Side-chain replacements in a minibinder against 7-cyano-7-deazaguanine synthase

Target, 7-cyano-7-deazaguanine synthase: MTDSTAIALLSGGLDSATAAALAIKSGFRVIGLSFDYGQRHRRELDAAVEIAKALNLAEHHTINVDLAMWGGSSLTDHAQTLPTSGVETSIIPNTYVPGRNTVFIAIGLSLAEARGADRLVLGVNAVDYSGYPDCRPDYLEAFQDLADLSSRAGREGHGPKLWAPLVEWSKQQIAEEALHLGIPIERTWSCYSGGDVPCGVCDSCRIRDEALLAAGRPDLCSPGRP

Starting minibinder: MYERMRELIREYRERARRARSEEELDALMSDLMRALRSEPGEYDFGDSTEEGRRKRRRVFALFREARAEAERLKRELRQ

Backbone model:
Amino acid sequence: MTDSTAIALLSGGLDSATAAALAIKSGFRVIGLSFDYGQRHRRELDAAVEIAKALNLAEHHTINVDLAMWGGSSLTDHAQTLPTSGVETSIIPNTYVPGRNTVFIAIGLSLAEARGADRLVLGVNAVDYSGYPDCRPDYLEAFQDLADLSSRAGREGHGPKLWAPLVEWSKQQIAEEALHLGIPIERTWSCYSGGDVPCGVCDSCRIRDEALLAAGRPDLCSPGRP
Amino acid sequence: MYERMRELIREYRERARRARSEEELDALMSDLMRALRSEPGEYDFGDSTEEGRRKRRRVFALFREARAEAERLKRELRQ
Repeated sequence: MTDSTAIALLSGGLDSATAAALAIKSGFRVIGLSFDYGQRHRRELDAAVEIAKALNLAEHHTINVDLAMWGGSSLTDHAQTLPTSGVETSIIPNTYVPGRNTVFIAIGLSLAEARGADRLVLGVNAVDYSGYPDCRPDYLEAFQDLADLSSRAGREGHGPKLWAPLVEWSKQQIAEEALHLGIPIERTWSCYSGGDVPCGVCDSCRIRDEALLAAGRPDLCSPGRP
Repeated sequence: MYERMRELIREYRERARRARSEEELDALMSDLMRALRSEPGEYDFGDSTEEGRRKRRRVFALFREARAEAERLKRELRQ
């Protein structure tokens, strides 16, 4: 048996931290990859560094990809209003950053090839993919086809595999697993607003706080929540 | 892998229908999630054959049905 390496996309949020920890528990040597894409909520980058340290990741890289140049998202355009309602709609919310996940996965596959990694670990989950086209199982299936075509290892049947261990999980289930795994939830960052503390009112804060309340941890919720 | 995951989901659903509290339903779901995570190929997109895709889609559908049933049962218990 050889040691296996996995690349984990690490945003600083609870979901990506949990997915990375599950890869560690599965026996992988995990390399974290984070993106500075011009997001207004830049505290997530600091959180990603803290999570990488807490999980003792083998490596952690941050790459600069300026997606803010194009505009068109409330996450990169301060002129747009962040949504404060639930994300369970059939429409694409304005927090969608055009092409973001596609760019991130492609770069992650490049690192996976450079490191001989067996897995690219994604923190996508049921809440995310109900609102975002680039998180859904059919999208991931198509991307795996592309990944398999893009390298000799892939064409020979042993290229990196996309692994989304949380894809059918609710936010409550993720929060409970994160607690079980000992992830320092207070060091994660999910707020979209770009301030120094979680705002408690954006969709990300509301979803996270609901999950933490259901998991019996109101002490970990946003300080600004009603 | 596929057959074991189907069996775990079926066993969960049988126990969930007998649950007497929301806390019991939550505990059963947590147990199922951990058991599924321990199975090889859980949410693994590396099998890109058409047969592999069909099997994965069937497991996802079964799990979504089980979750929907759990929410229905929780609503009934709240009455």

Every structure and binding outcome described here comes from computation, not from experiment.

1. With p.Arg67Glu, in the binder's third helix, predicted binding is reduced. The replacement turns a positive charge negative, but neither this variant nor the starting design is placed reliably on the target, so no contact explains the result. The starting design remains the baseline.

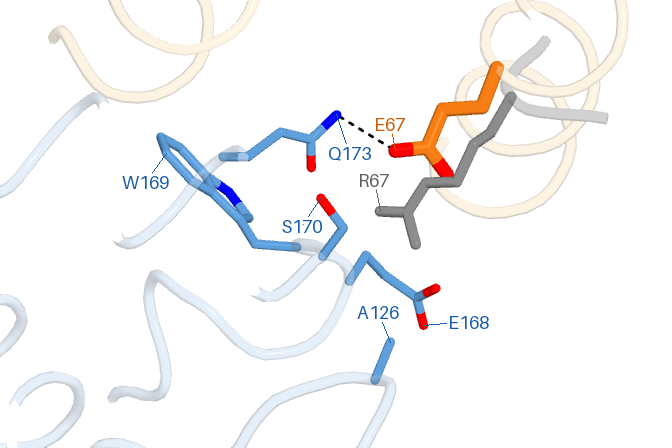
The p.Arg67Glu site, with the old side chain gray, the new one orange and target residues, including Glu168 and Gln173, blue. Each close-up shows one of several predicted models, with close polar atoms joined by dashes; some don't hold up in repeat predictions, and the text doesn't count them.

2. An aromatic ring at the same position, p.Arg67Tyr, also reduces predicted binding, and the pose stays uncertain. Glutamate and tyrosine both lack arginine's positive charge, which suggests that the charge is useful here.

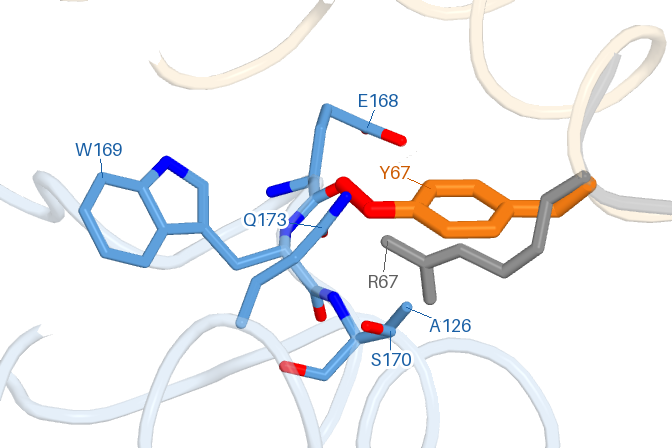
The p.Arg67Tyr site near target Glu168 and Gln173, with the old binder laid onto the new pose.

3. In the second helix, p.Arg37Gln leaves predicted binding essentially unchanged. Glutamine removes the charge while remaining polar and flexible. The binder still has no well-defined position, and the replacement is set aside.

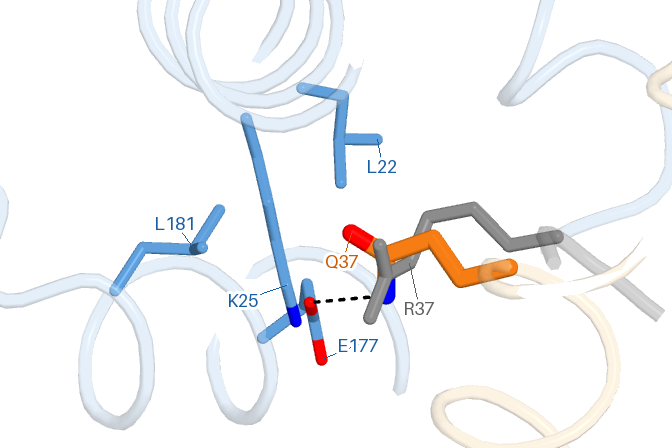
Replacement p.Arg37Gln with target Leu22, Lys25, Glu177 and Leu181.

4. Predicted binding is improved by p.Arg37Val, which becomes the baseline. The binder now adopts a credible pose, with Val37 resting against target Leu22, Trp163, Pro165 and Trp169. This hydrophobic patch probably suits a compact nonpolar side chain better than either arginine or glutamine, whose polar ends are costly to withdraw from water.

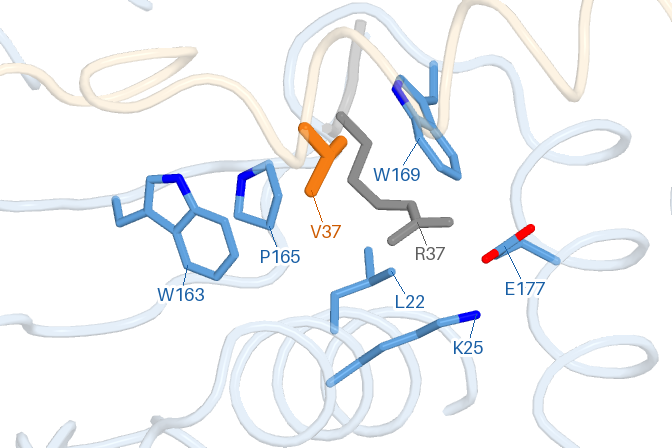
Replacement p.Arg37Val with target Leu22, Trp163, Pro165 and Trp169.

5. The pair p.Tyr43Ile/p.Arg53Tyr greatly reduces predicted binding. In the baseline, Tyr43 lies in the loop between the binder's second and third helices, touching target Pro165 and Val167 and sharing a backbone hydrogen bond with Ala164. Binder Arg53, in the third helix, forms a salt bridge with target Asp145, leans on Glu141 and hydrogen-bonds to its backbone. The variant has no dependable pose, and the loss cannot be assigned to either replacement alone.

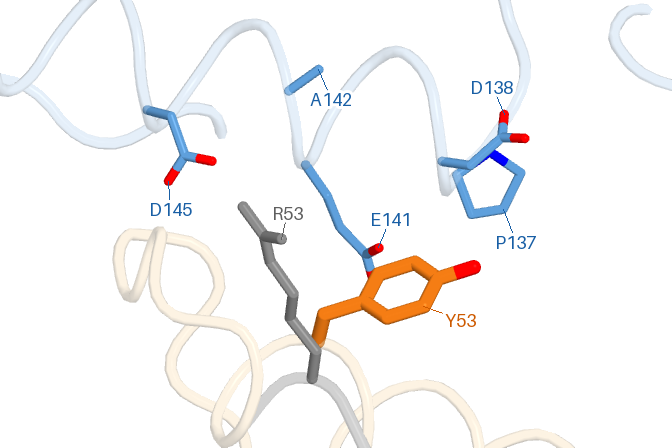
The p.Arg53Tyr site near target Glu141 and Asp145, with the variant laid onto the earlier design's pose.

6. For p.Arg64Asp, in the third helix, predicted binding is reduced. Arg64 makes a hydrogen bond to target Tyr129 and a salt bridge with Glu168. Aspartate is shorter and would bring a negative charge toward that glutamate, a plausible reason why the binder's placement becomes uncertain.

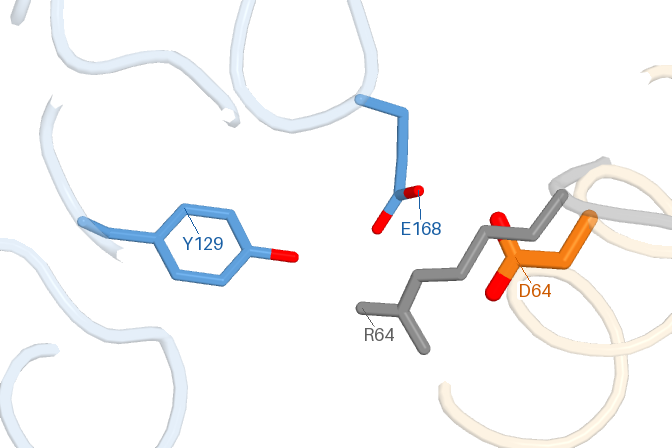
Replacement p.Arg64Asp with target Tyr129 and Glu168.

7. Two loop replacements, p.Tyr43Phe/p.Phe45His, together reduce predicted binding. The first removes only a hydroxyl from the ring beside target Pro165 and Val167. The second alters a residue that nestles among target Pro137, Leu140, Glu141, Gln144 and Leu162 and pairs with the Leu162 backbone. Polar histidine may fit this partly hydrophobic site poorly, although the variant lacks a reliable pose and the two effects cannot be separated.

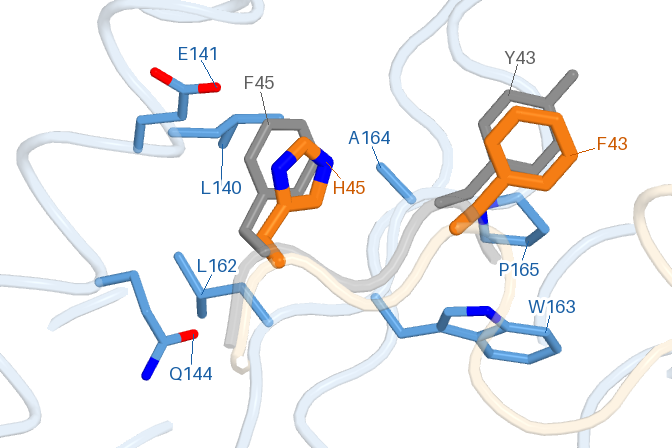
Replacements p.Tyr43Phe/p.Phe45His with target residues including Leu140, Leu162, Ala164 and Pro165.

8. With p.Arg57Ile, in the third helix, predicted binding is reduced. Arg57 forms a salt bridge with target Glu141, and isoleucine has no means of pairing with a carboxylate. Losing that attraction may be why the pose is no longer well defined.

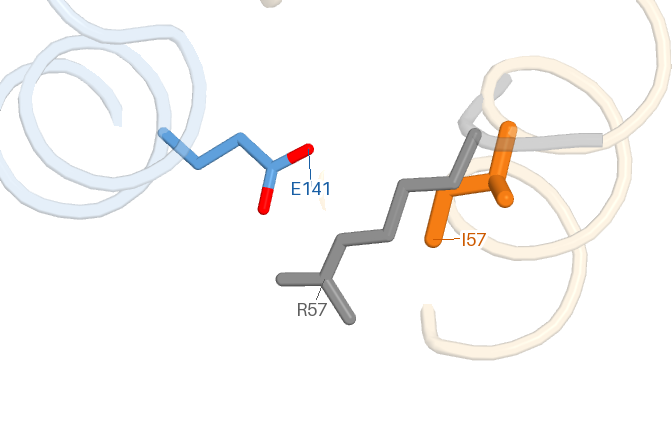
Replacement p.Arg57Ile with target Glu141.

9. Predicted binding is sharply reduced by p.Arg64Tyr, and no trustworthy pose remains. Tyrosine can donate a hydrogen bond, as Arg64 does to target Tyr129, but cannot reproduce the salt bridge with Glu168. Together with the aspartate variant, this points to a need for a long, positive side chain.

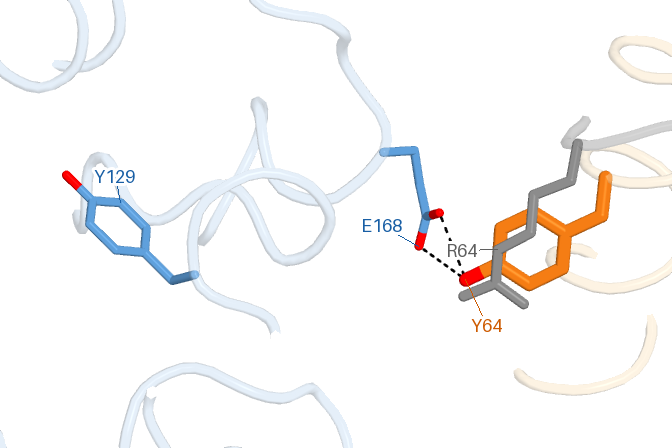
Replacement p.Arg64Tyr with target Tyr129 and Glu168.

10. The loop pair p.Glu42Phe/p.Tyr43Gly greatly improves predicted binding, and both replacements enter the baseline. The backbone hydrogen bonds persist, from position 42 to target Trp163 and from position 43 to Ala164, while the tyrosine's contacts with Pro165 and Val167 disappear. Elsewhere, binder Arg34 gains a hydrogen bond to target His180 and stops packing against Glu177, and binder Val37 draws away from target Trp163 and Pro165. These contacts do not explain so large a gain. Glycine may let the loop pair with less strain, or losing the glutamate may help near an acidic surface, but neither replacement is tested alone.

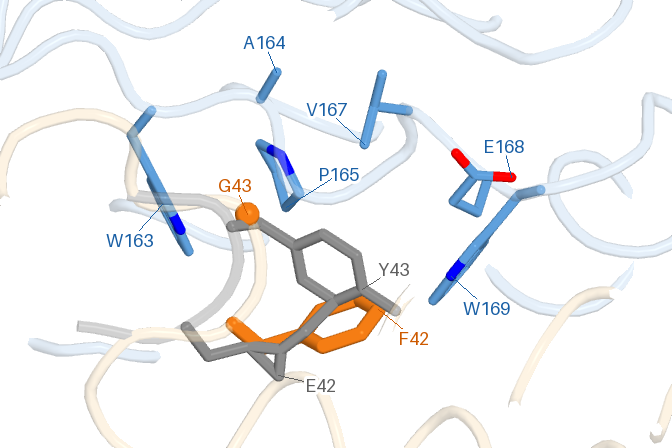
Replacements p.Glu42Phe/p.Tyr43Gly with target residues including Trp163, Ala164, Pro165 and Val167.

11. In the third helix, p.Phe63Ile improves predicted binding and is carried forward. Both side chains lie against target Glu168, so the differences appear elsewhere. Binder Ser30 gains a hydrogen bond to target Glu176, binder Met33 reaches target Glu168, and binder Val37 returns to target Pro165, although the bond from binder Arg34 to target His180 is lost. The smaller isoleucine may allow the second helix to settle more snugly.

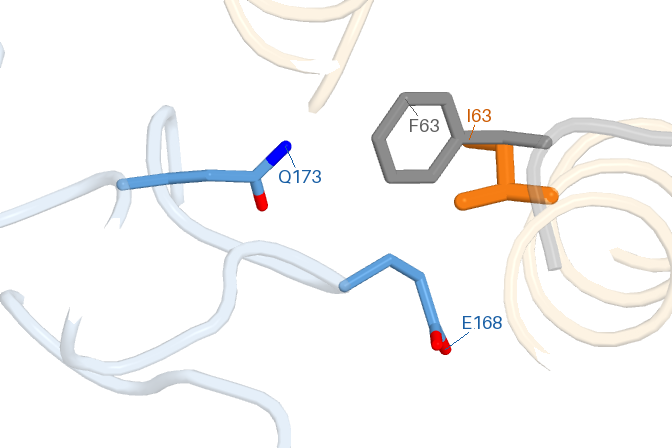
Replacement p.Phe63Ile with target Glu168 and Gln173.

12. Predicted binding is reduced with the loop replacement p.Gly46Asn. Glycine only grazes target Gln144, Lys161 and Leu162, whereas asparagine presses against the first two. Two hydrogen bonds are lost, however: the backbone link from binder Phe45 to target Leu162, and the bond from binder Ser48 to target Asp148. A side chain here seems to displace the loop, costing more than its added contact returns.

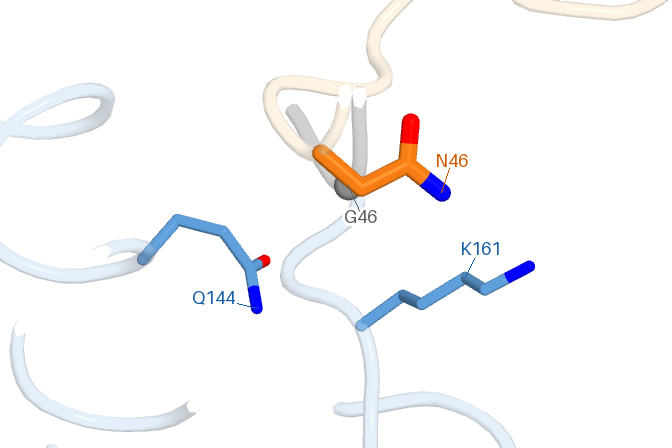
Replacement p.Gly46Asn with target Gln144 and Lys161.

13. Combining p.Phe42Ser/p.Arg57His reduces predicted binding. Ser42 retains the backbone hydrogen bond to target Trp163, while His57 touches and hydrogen-bonds to target Glu141 in place of the salt bridge. Binder Met33 also loses target Glu168, and binder Asp26 approaches the like-charged target Glu176. Weaker charge pairing at position 57 would agree with variant 8, but removal of the ring at position 42 may contribute.

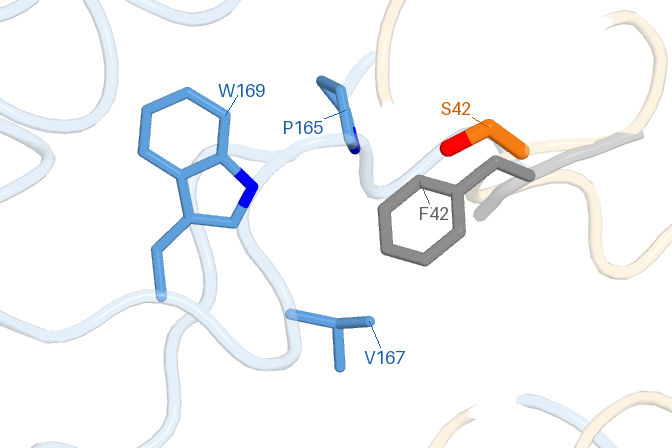
Replacement p.Phe42Ser with target Pro165, Val167 and Trp169.

14. For p.Gly46Ser/p.Arg53Asp, predicted binding is reduced. Ser46 contacts target Lys161, and the bond from binder Ser48 to target Asp148 disappears, as it does with asparagine at position 46. Asp53 gives up the salt bridge with target Asp145 and sets a negative charge beside Glu141. Loop displacement and charge repulsion are both plausible causes, in unknown proportion.

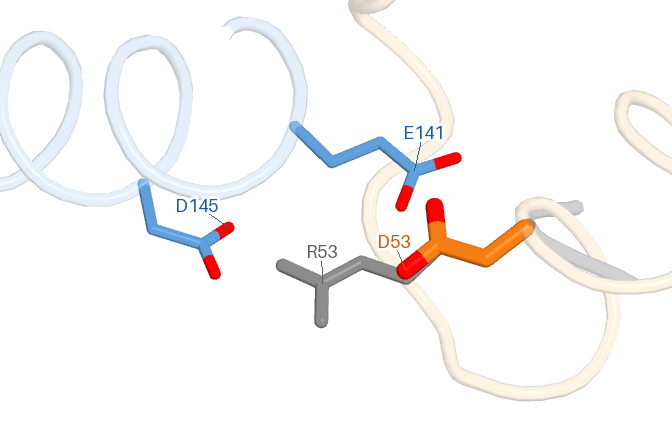
Replacement p.Arg53Asp with target Glu141 and Asp145.

15. The single loop replacement p.Phe45Val strongly reduces predicted binding. Valine keeps the backbone bond to target Leu162 and touches Leu140, Glu141 and Leu162, but does not reach Pro137 as the ring does. Binder Phe60 also loses that proline, and binder Met33 and Ser48 part from target Glu168 and Asp148, respectively. A new salt bridge from binder Asp44 to target Arg119 does not compensate. The large nonpolar ring appears to seat the surrounding interface as well as fill its own site.

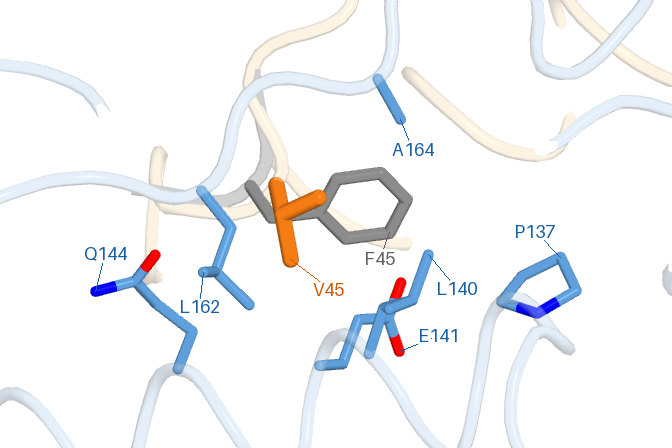
Replacement p.Phe45Val with target residues including Pro137, Leu140, Glu141 and Leu162.

16. With p.Met29Tyr, in the second helix, predicted binding is reduced. Methionine scarcely reaches target Gln173, whereas tyrosine rests against it. Binder Arg67 meanwhile exchanges its hydrogen bond to that glutamine for a salt bridge with target Glu168. The ring may crowd a useful polar contact, though the exchange alone does not clearly account for the loss.

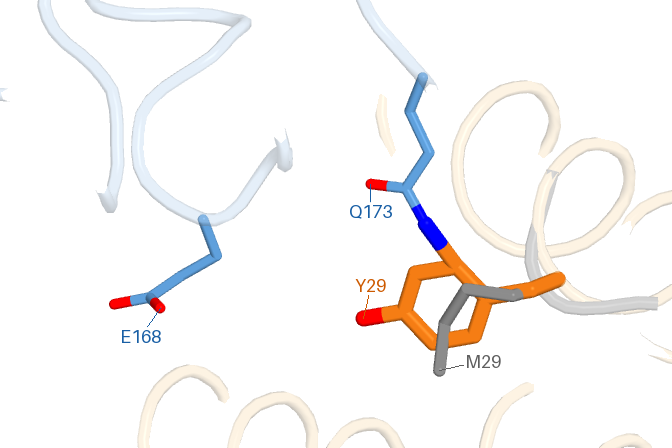
Replacement p.Met29Tyr with target Glu168 and Gln173.

17. Predicted binding is about unchanged by p.Arg56Lys, in the third helix. Lysine preserves the salt bridge with target Glu141 without arginine's additional packing, and binder Arg53 gains a hydrogen bond to that glutamate's backbone. Charge seems to matter more than shape here. The baseline keeps arginine.

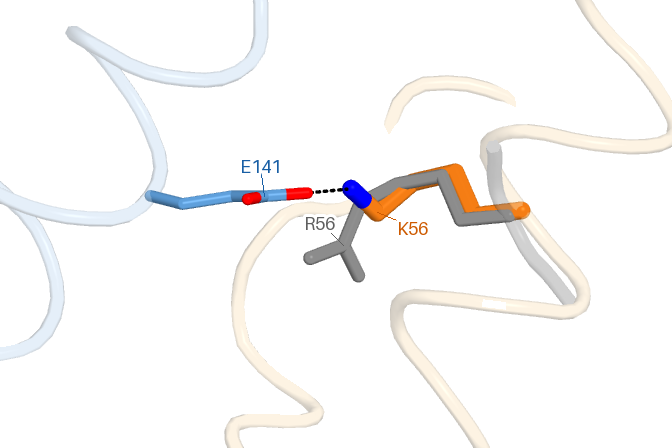
Replacement p.Arg56Lys with target Glu141.

18. One helical turn away, p.Arg53Asn leaves predicted binding effectively unchanged and is not retained. Asparagine still lies against target Glu141 but forms no salt bridge with Asp145, so that bridge appears dispensable. The losses in variants 5 and 14 therefore more likely reflect tyrosine's bulk, aspartate's charge or the accompanying loop replacements.

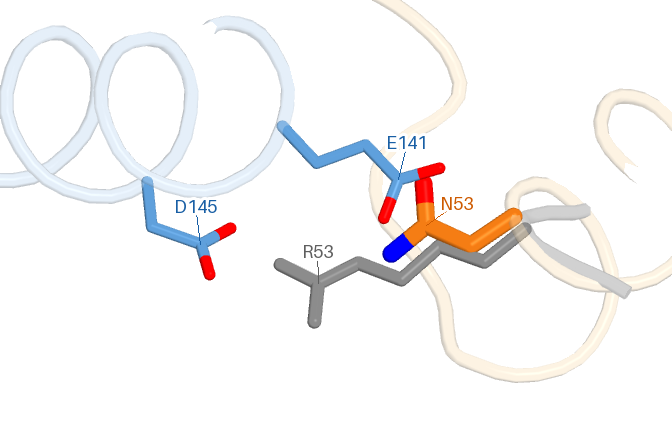
Replacement p.Arg53Asn with target Glu141 and Asp145.

The best design of the series is variant 11, which carries p.Arg37Val/p.Glu42Phe/p.Tyr43Gly/p.Phe63Ile. Its predicted binding is greatly improved over the starting design, and its interface is modelled with confidence.

Final sequence: MYERMRELIREYRERARRARSEEELDALMSDLMRALVSEPGFGDFGDSTEEGRRKRRRVFALIREARAEAERLKRELRQ

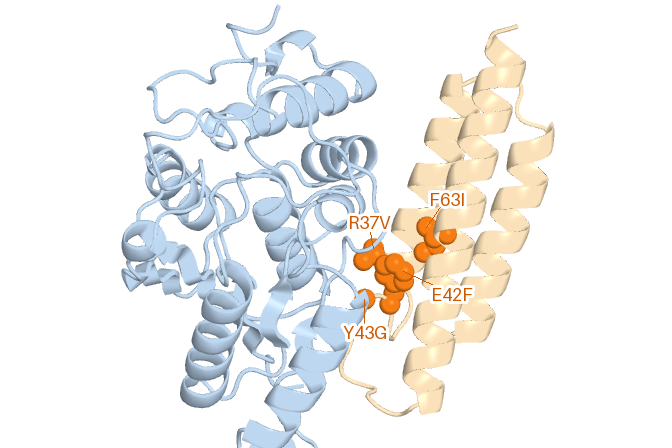
The whole final complex, with the target pale blue, the binder pale orange and the side chains that differ from the start as orange spheres.

Against this target, the predictions favor a binder loop that hydrogen-bonds through its backbone at positions 42, 43 and 45 to target Trp163, Ala164 and Leu162. That loop does best with a large nonpolar ring at 45, glycine at 46, and phenylalanine and glycine at 42 and 43, the last two supported only as a pair. On the binder's helices, compact hydrophobic side chains are preferred at 37, against target Pro165 and Trp169, and at 63, against Glu168. Binder Met33 and Phe60 extend this packing, though neither is varied.

Around these contacts, the predictions favor positive side chains facing an acidic surface. Binder Arg57 and either arginine or lysine at 56 pair with target Glu141, binder Arg64 pairs with target Glu168, and binder Arg67 hydrogen-bonds to target Gln173 and the Glu168 backbone. Position 53 tolerates neutral asparagine. The changes to avoid for predicted binding are removing the positive charge at 57, 64 or 67, shrinking Phe45, and adding bulk at 29 or 46, where extra contact comes at the expense of neighboring hydrogen bonds.